This site on a DUF2577 domain-containing protein posed a mixed chemical problem. Greasy valines and methionines lay among charged side chains and backbone groups in strands and loops, so a binder had to cover hydrocarbon without stranding polar atoms.

Target sequence: MAKNITEIIREICERSMPNIVTGVVSEVAPLRIMLVDDMNIQLSAQSLIVPSDRLPFKIGEQLYLLAVNRNKIYYILDRV

Starting antibody Fv: VH: QVQLVQSGAEVKKPGASVKVSCKASGYTFEEGLISWVRQAPGQGLEWMGWILPSVGKPNYAQKLQGRVTMTTDTSTSTAYMELRSLRSDDTAVYYCARLETVEGRSRELWGRGTLVTVSS VL: DIQMTQSPSSVSASVGDRVTITCRASQGIDTALAWYQQKPGKAPKLLIYAADRLQSGVPSRFSGSGSGTDFTLTISSLQPEDFATYYCQQRYDTPYTFGGGTKVEIK

A model of the two together, with the target as the first chain:
């Protein structure tokens, strides 16, 4: 069945909304973070907003990330 | 000092599977990541994939996707790499390597390697 | 896949010489480059990560430089124990490919 306009609008809004996801630190110098729910997605300095008061991180640490700008920019919120 | 202890050499026939183990003695196992790299005789290094024990999720080289499985057992501090449907060109030394953080810096240590020979 | 091209493939040098090995990536990899040393019959040993950071316990005669696509490993004063094959590896995007290696021979 073809999608109705309400389903289309919902999908557009959901893709645009901020979302909290979990990342895991894969490297510390330079900082690299992988998304726990999709380990093919690697985040580097260009995609990360890193709060200085949470440094330093360790490999294997899990982080709460706020994904914004249609999953193009990730704010590190805190350690899990 | 601390080291990675790999399982012993294996001889396999084409079509079989092999499972290599890598025990990370002397470490907090979940505070690092395990990479697998192989080296055919007289050849260079080939990255196979990695796994993060803290989340138990791997990332594989695309050319090996579907034939390789990497797992960890936190209770024994051991990582495993299984390669299925073996071919003669899978003959290589298989290394595990651990990347970890020490005092804000990266440190990487390697196992001694496991020779896997695939011959008919 | 990101291709890593090392040069030269081999070099002969005397103790005390300055040796430079280069590695070129087929696309920009920022500073996500590592250098390894491997002696015959042994596992590789990480020397440099993040293009220019020394691994703990590595002698200061080893240094790395570069960003983007062009990288160098320099041994400022070659020692007899530096006989080995050296590999670069990019860590920018999977698969984390290695260069073809450079064999350093001591005369």
């Amino acid at each position: 069945m073809a999608k109705n306009i309400t389903e289309i609008i919902r999908e557009i809004c959901e893709r645009s909304m901020p979302n909290i996801v979990t990342g895991v630190v894969s490297e510390v110098a330079p900082l690299r973070i992988m998304l726990v729910d999709d380990m093919n997605i690697q985040l580097s300095a260009q995609s990360l907003i890193v709060p200085s008061d949470r440094l330093p991180f360790k490999i294997g640490e899990q982080l709460y990330l706020l994904a914004v700008n249609r999953n193009k920019i990730y704010y590190i919120l805190d350690r899990v | 000092q601390v080291q990675l202890v790999q399982s012993g050499a294996e001889v396999k026939k084409p079509g079989a599977s092999v499972k290599v183990s890598c025990k990370a003695s002397g470490y907090t196992f979940e505070e690092g990541l395990i990479s697998w790299v192989r080296q055919a005789p007289g050849q260079g290094l080939e990255w196979m994939g990695w796994i993060l024990p803290s989340v138990g999720k791997p990332n594989y080289a695309q050319k090996l996707q579907g034939r390789v499985t990497m797992t960890t057992d936190t209770s024994t501090s051991t990582a495993y790499m299984e390669l299925r449907s073996l071919r003669s060109d899978d003959t290589a030394v298989y290394y595990c390597a651990r990347l970890e953080t020490v005092e804000g810096r990266s440190r990487e240590l390697w196992g001694r390697g496991t020779l896997v020979t695939v011959s008919s | 896949d990101i291709q890593m091209t090392q040069s030269p493939s081999s070099v002969s040098a005397s103790v005390g010489d300055r040796v430079t090995i280069t590695c070129r990536a087929s696309q920009g990899i920022d500073t996500a480059l590592a250098w390894y040393q491997q002696k015959p019959g042994k596992a590789p040993k990480l020397l440099i990560y993040a293009a220019d950071r020394l691994q703990s316990g590595v002698p200061s005669r080893f240094s790395g430089s570069g960003s983007g696509t062009d990288f160098t490993l320099t041994i400022s004063s070659l020692q007899p124990e530096d006989f080995a094959t050296y590999y670069c590896q990019q860590r920018y995007d999977t698969p984390y490919t290695f260069g073809g290696g450079t064999k350093v021979e001591i005369k």

All structures and binding effects were computed, not measured. H: and L: mark the antibody's heavy and light chains, each numbered sequentially; residues without a prefix belong to the target.

## Mutant 1: H:52

The mutation was L to F at position H:52, in CDR-H2, where leucine rested against V24. What it did, basically, was boost predicted binding. Phenylalanine kept V24 and reached S26, M34 and M39, probably because a broad ring covered this largely greasy patch more fully. Nearby, H:L33 shifted from S26 to I59, and H:G32 gained a backbone hydrogen bond with I59. The mutation was carried forward.

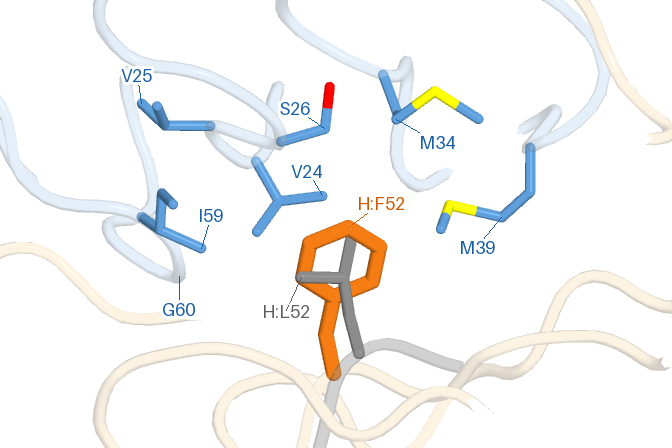
L to F at H:52 near V24, S26, M34 and M39, with the old side chain gray, the new one orange and target residues blue. Each close-up shows one of several predicted models, with close polar atoms joined by dashes; the discussion ignores those that don't recur across predictions.

## Mutant 2: H:106

In CDR-H3, S to Q at position H:106 replaced a serine hydrogen-bonded to E27. This made predicted binding essentially no different. Glutamine instead bonded to the backbone of V28 and A29 and touched V28 and I59, apparently an even trade. Serine stayed.

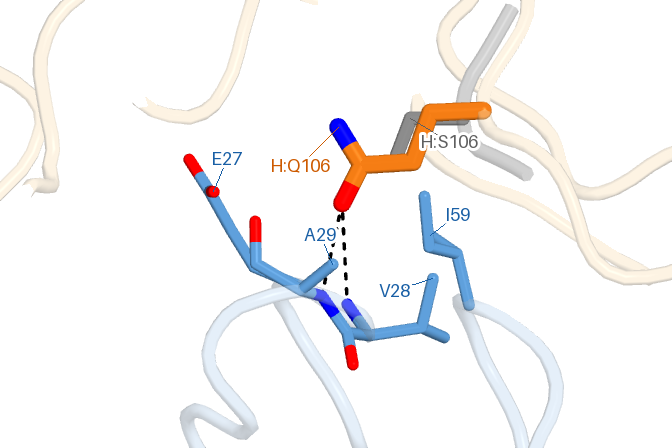
S to Q at H:106, with E27, V28, A29 and I59.

## Mutant 3: H:105, H:106, L:31

This mutant combined R to S at position H:105, S to V at H:106 and T to I at L:31. The arginine had grazed V28, the serine had bonded to E27, and the threonine had brushed P30. The predicted effect on binding was neutral. L:I31 settled against P30, but H:S105 had no lasting contact and H:V106 only skimmed V28 and I59. Added hydrophobic contact may have offset the lost hydrogen bond. None was kept.

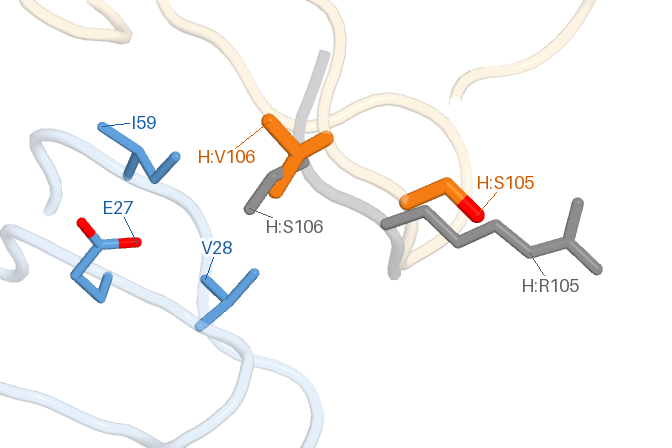
R to S at H:105 and S to V at H:106, with E27, V28 and I59.

## Mutant 4: H:32, L:30, L:53

The mutations were G to L at position H:32, D to Y at L:30 and R to L at L:53. The glycine's backbone had bonded to I59, the aspartate had grazed Q46, and the arginine had leaned on A29. With these installed, the antibody was predicted to be a far inferior binder, and they were dropped. No reliable binding arrangement emerged, leaving no contacts to interpret. Leucine may have crowded the glycine's close backbone approach, but no mutant tested that alone.

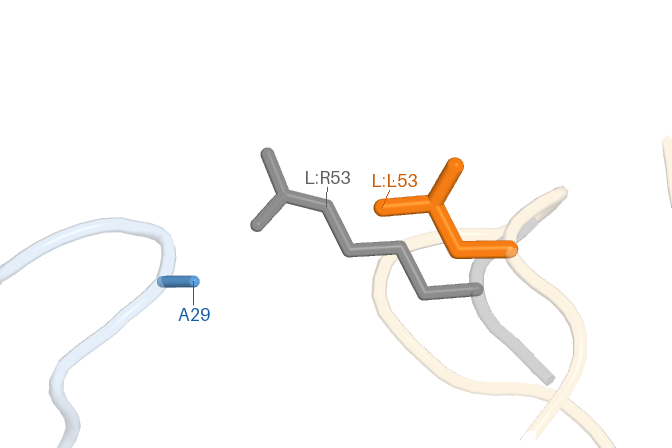
R to L at L:53 near A29, overlaid on the earlier design's pose.

## Mutant 5: H:52, L:31, L:92

Here F to L at position H:52 accompanied T to D at L:31 and Y to D at L:92. The ring had covered V24, S26, M34 and M39, the threonine had brushed P30, and the tyrosine's backbone had bonded to R32 and Q42. The best design so far remained the better binder in the prediction. Leucine reached only V24, L:D31 grazed P30 and R32, and L:D92 bonded only to Q42. H:G32 and H:L33 also let go of I59. Given mutant 1, losing the ring probably contributed.

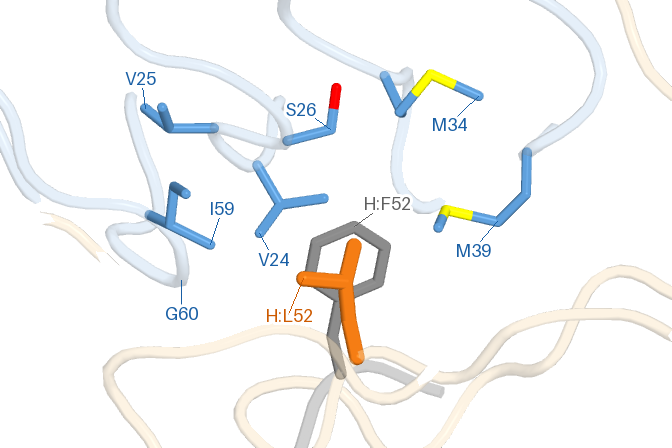
F to L at H:52, with V24, S26, M34, M39 and I59.

## Mutant 6: H:100, L:92, L:96

This mutant made E to W at position H:100, Y to N at L:92 and Y to M at L:96. The glutamate had grazed I59. In CDR-L3, L:Y92 had backbone bonds to R32 and Q42, while L:Y96 lay against Q42 and hydrogen-bonded to it. Together, the mutations boosted predicted binding and were carried forward. L:N92 bonded to R32 through its side chain and kept the backbone bond to Q42, while L:D30 gained a salt bridge with R32. H:W100 only skimmed I59, as L:M96 did Q42. Better pairing of R32 was a plausible cause, though no mutation could be credited alone.

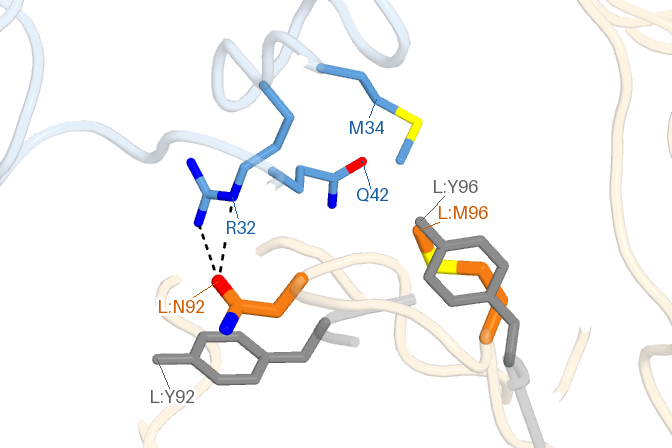
Y to N at L:92 and Y to M at L:96, with R32, M34 and Q42.

## Mutant 7: H:55

V to I at position H:55 enlarged a side chain resting on V36 and Q62. This made modelled binding neither stronger nor weaker. Isoleucine also reached V24 and M39, but hydrogen bonds from H:S54 to Q62 and H:N59 to N40 disappeared, perhaps cancelling the gain. Valine stayed.

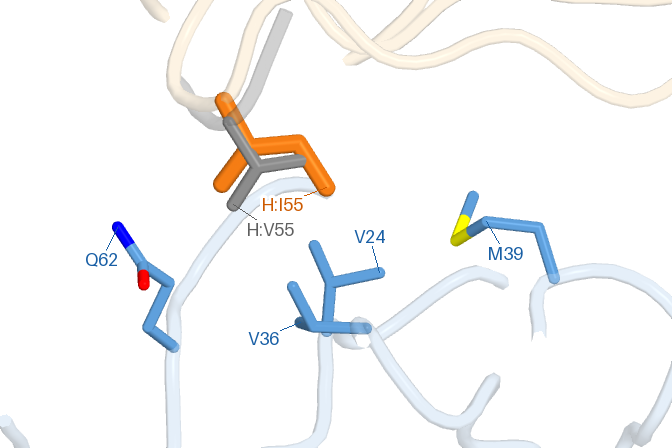
V to I at H:55, with V24, V36, M39 and Q62.

## Mutant 8: L:92

N to D at position L:92 put a charge where asparagine had bonded to R32 and, through its backbone, Q42. The computed effect on binding was neutral. Aspartate formed a salt bridge with R32 and kept the Q42 bond. The extra attraction may only have repaid the cost of stripping water from a charge. Asparagine stayed.

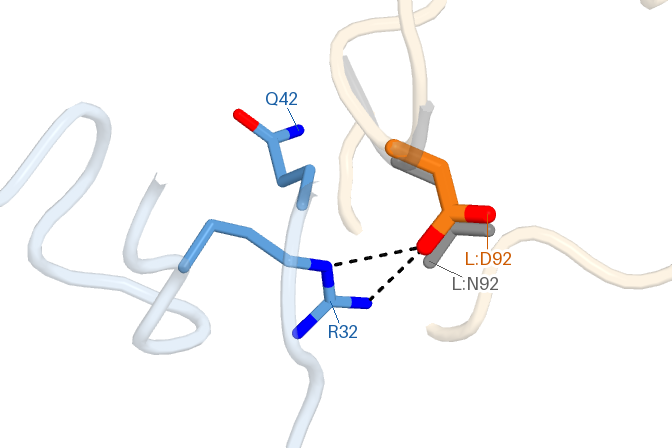
N to D at L:92, with R32 and Q42.

## Mutant 9: L:91, L:96

R to Y at position L:91 removed an arginine salt-bridged to E27, and M to R at L:96 replaced a methionine that grazed Q42. With both installed, the antibody was predicted to be a superior binder and became the best design so far. L:R96 took over the salt bridge, L:Y91 lay against E27 and P30, and L:N92 gained a backbone bond to R32. The pair likely worked by preserving the charge partner while adding a ring's contact surface.

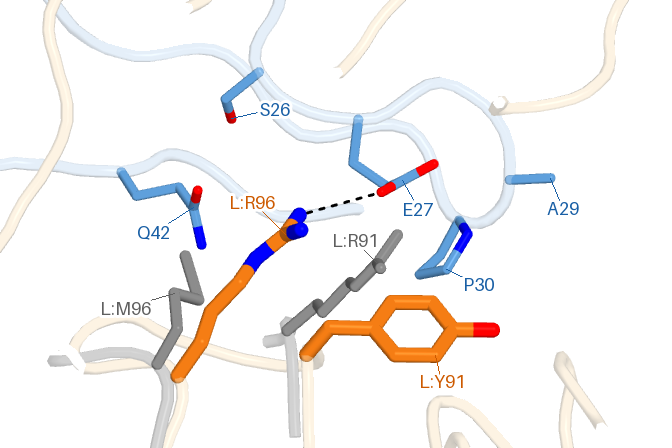
R to Y at L:91 and M to R at L:96, with E27, P30 and Q42.

## Mutant 10: H:52, H:57

F to M at position H:52 came with K to R at H:57. The ring had spanned V24, S26, M34 and M39; the lysine had touched V36 and M39 and bonded to the V36 backbone. The best design so far was predicted to remain much the better binder. Methionine held only V24 and S26. Arginine kept the backbone bond and gained a salt bridge with D37, but no longer lay against V36. Thinner hydrophobic coverage probably outweighed the new charge pair.

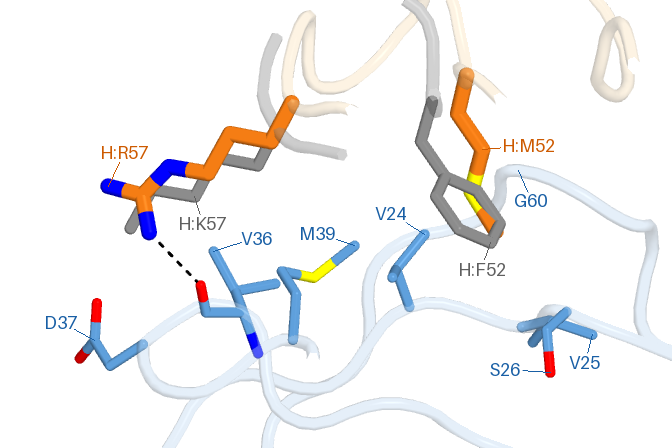
F to M at H:52 and K to R at H:57, with V24, S26, V36, D37 and M39.

## Mutant 11: H:52, H:99, H:105

The mutations were F to V at position H:52, L to I at H:99 and R to P at H:105. The ring had covered the patch around M34, while the leucine grazed I59 and the arginine V28. They sharply reduced predicted binding and were discarded. Valine only skimmed the patch, isoleucine still grazed I59, proline made no lasting contact, and H:T101 lost V28. Valine was probably too small, though proline may also have distorted CDR-H3.

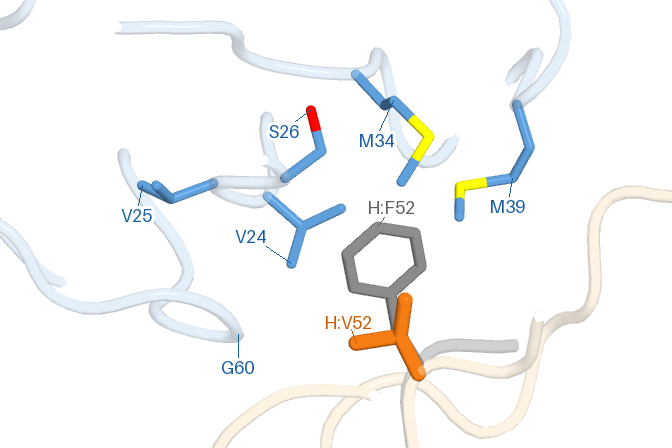
F to V at H:52, with V24, S26, M34, M39 and G60.

## Mutant 12: H:100

W to P at position H:100 replaced a tryptophan that only brushed I59. This made predicted binding far weaker, so tryptophan stayed. Proline brushed I59 too, but H:T101 lost V28 and now bonded to I59 through its backbone, while H:S106 lost its bond to E27. Proline's restricted backbone likely reshaped the loop that positioned these neighbours.

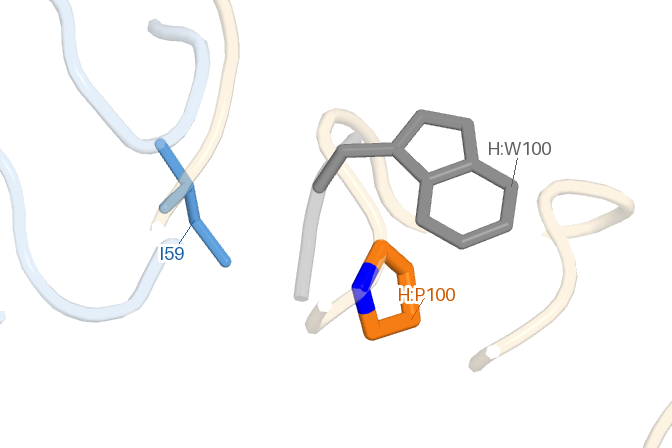
W to P at H:100, beside I59.

## Mutant 13: H:33

In CDR-H1, L to M at position H:33 changed a side chain nestled against I59. The predicted effect on binding was strongly negative, and leucine stayed. Methionine still met I59, although H:N59 lost M34 and L:N92 lost its backbone bond to R32. These small shifts did not readily explain so large a drop.

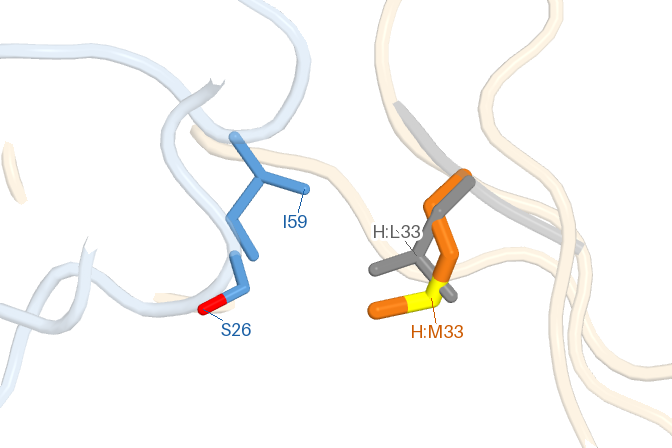
L to M at H:33, with S26 and I59.

## Mutant 14: H:58

P to Q at position H:58 replaced a proline in glancing contact with M39. With glutamine installed, the antibody was expected to be a far inferior binder, so proline stayed. Glutamine also grazed M39, and only the L:N92 backbone bond to R32 vanished. The contacts explained little; proline may have braced CDR-H2.

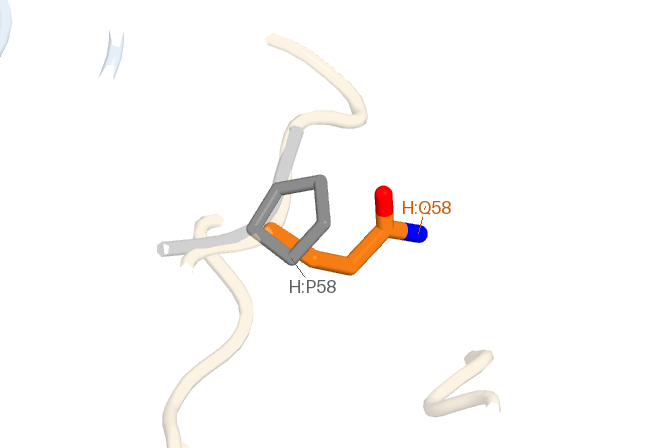
P to Q at H:58, with no target residue close enough to draw.

## Mutant 15: H:54, H:55

S to H at position H:54 came with V to Y at H:55. The serine had bonded to the G60 backbone, and the valine had touched V24, V36 and Q62. The best design so far stayed well ahead in predicted binding. Histidine lost the bond and only grazed Q62, tyrosine lost V24, and both H:F52 and H:N59 lost M34. The two rings may have been too bulky together.

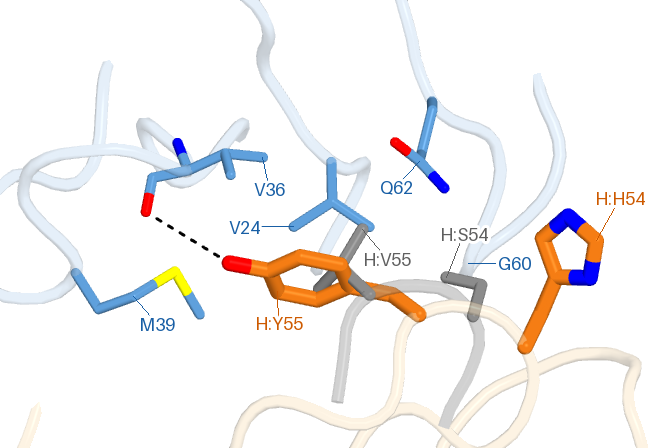
S to H at H:54 and V to Y at H:55, with V24, V36, G60 and Q62.

## The resulting design

Mutant 9 was the best overall, carrying H:F52, H:W100, L:Y91, L:N92 and L:R96. It was predicted to bind far better than the start, with a confidently modelled interface.

Final sequence: VH: QVQLVQSGAEVKKPGASVKVSCKASGYTFEEGLISWVRQAPGQGLEWMGWIFPSVGKPNYAQKLQGRVTMTTDTSTSTAYMELRSLRSDDTAVYYCARLWTVEGRSRELWGRGTLVTVSS VL: DIQMTQSPSSVSASVGDRVTITCRASQGIDTALAWYQQKPGKAPKLLIYAADRLQSGVPSRFSGSGSGTDFTLTISSLQPEDFATYYCQQYNDTPRTFGGGTKVEIK

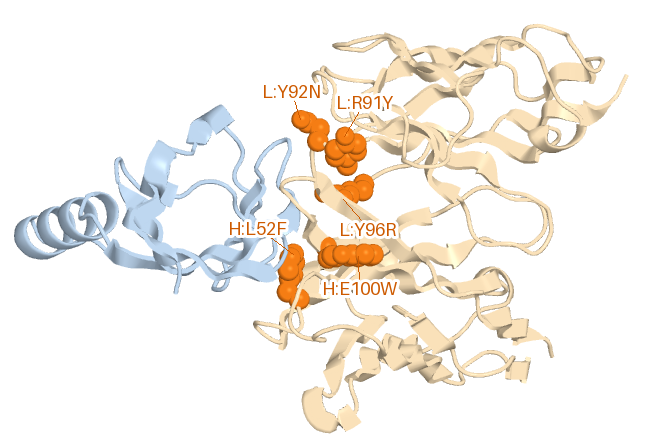
The whole final complex, target pale blue and binder pale orange, with side chains that differ from the start as orange spheres.

The predictions favored an aromatic ring at H:52 over V24, S26, M34 and M39, flanked by H:W50, H:K57 and a modest aliphatic side chain at H:55. Along the I59–G60 stretch, they favored leucine at H:33 and hydrogen bonds to the target backbone from small residues: H:G32, H:S54 and H:T101. On the polar side, they favored arginine at L:96 for E27 together with tyrosine at L:91 over P30, and either asparagine or aspartate at L:92 for R32.

They disfavored proline at H:100, glutamine for proline at H:58, methionine at H:33, paired rings at H:54 and H:55, and every design with a non-aromatic residue at H:52 relative to its phenylalanine-bearing counterpart. Extra contacts or a new salt bridge did not by themselves ensure stronger predicted binding.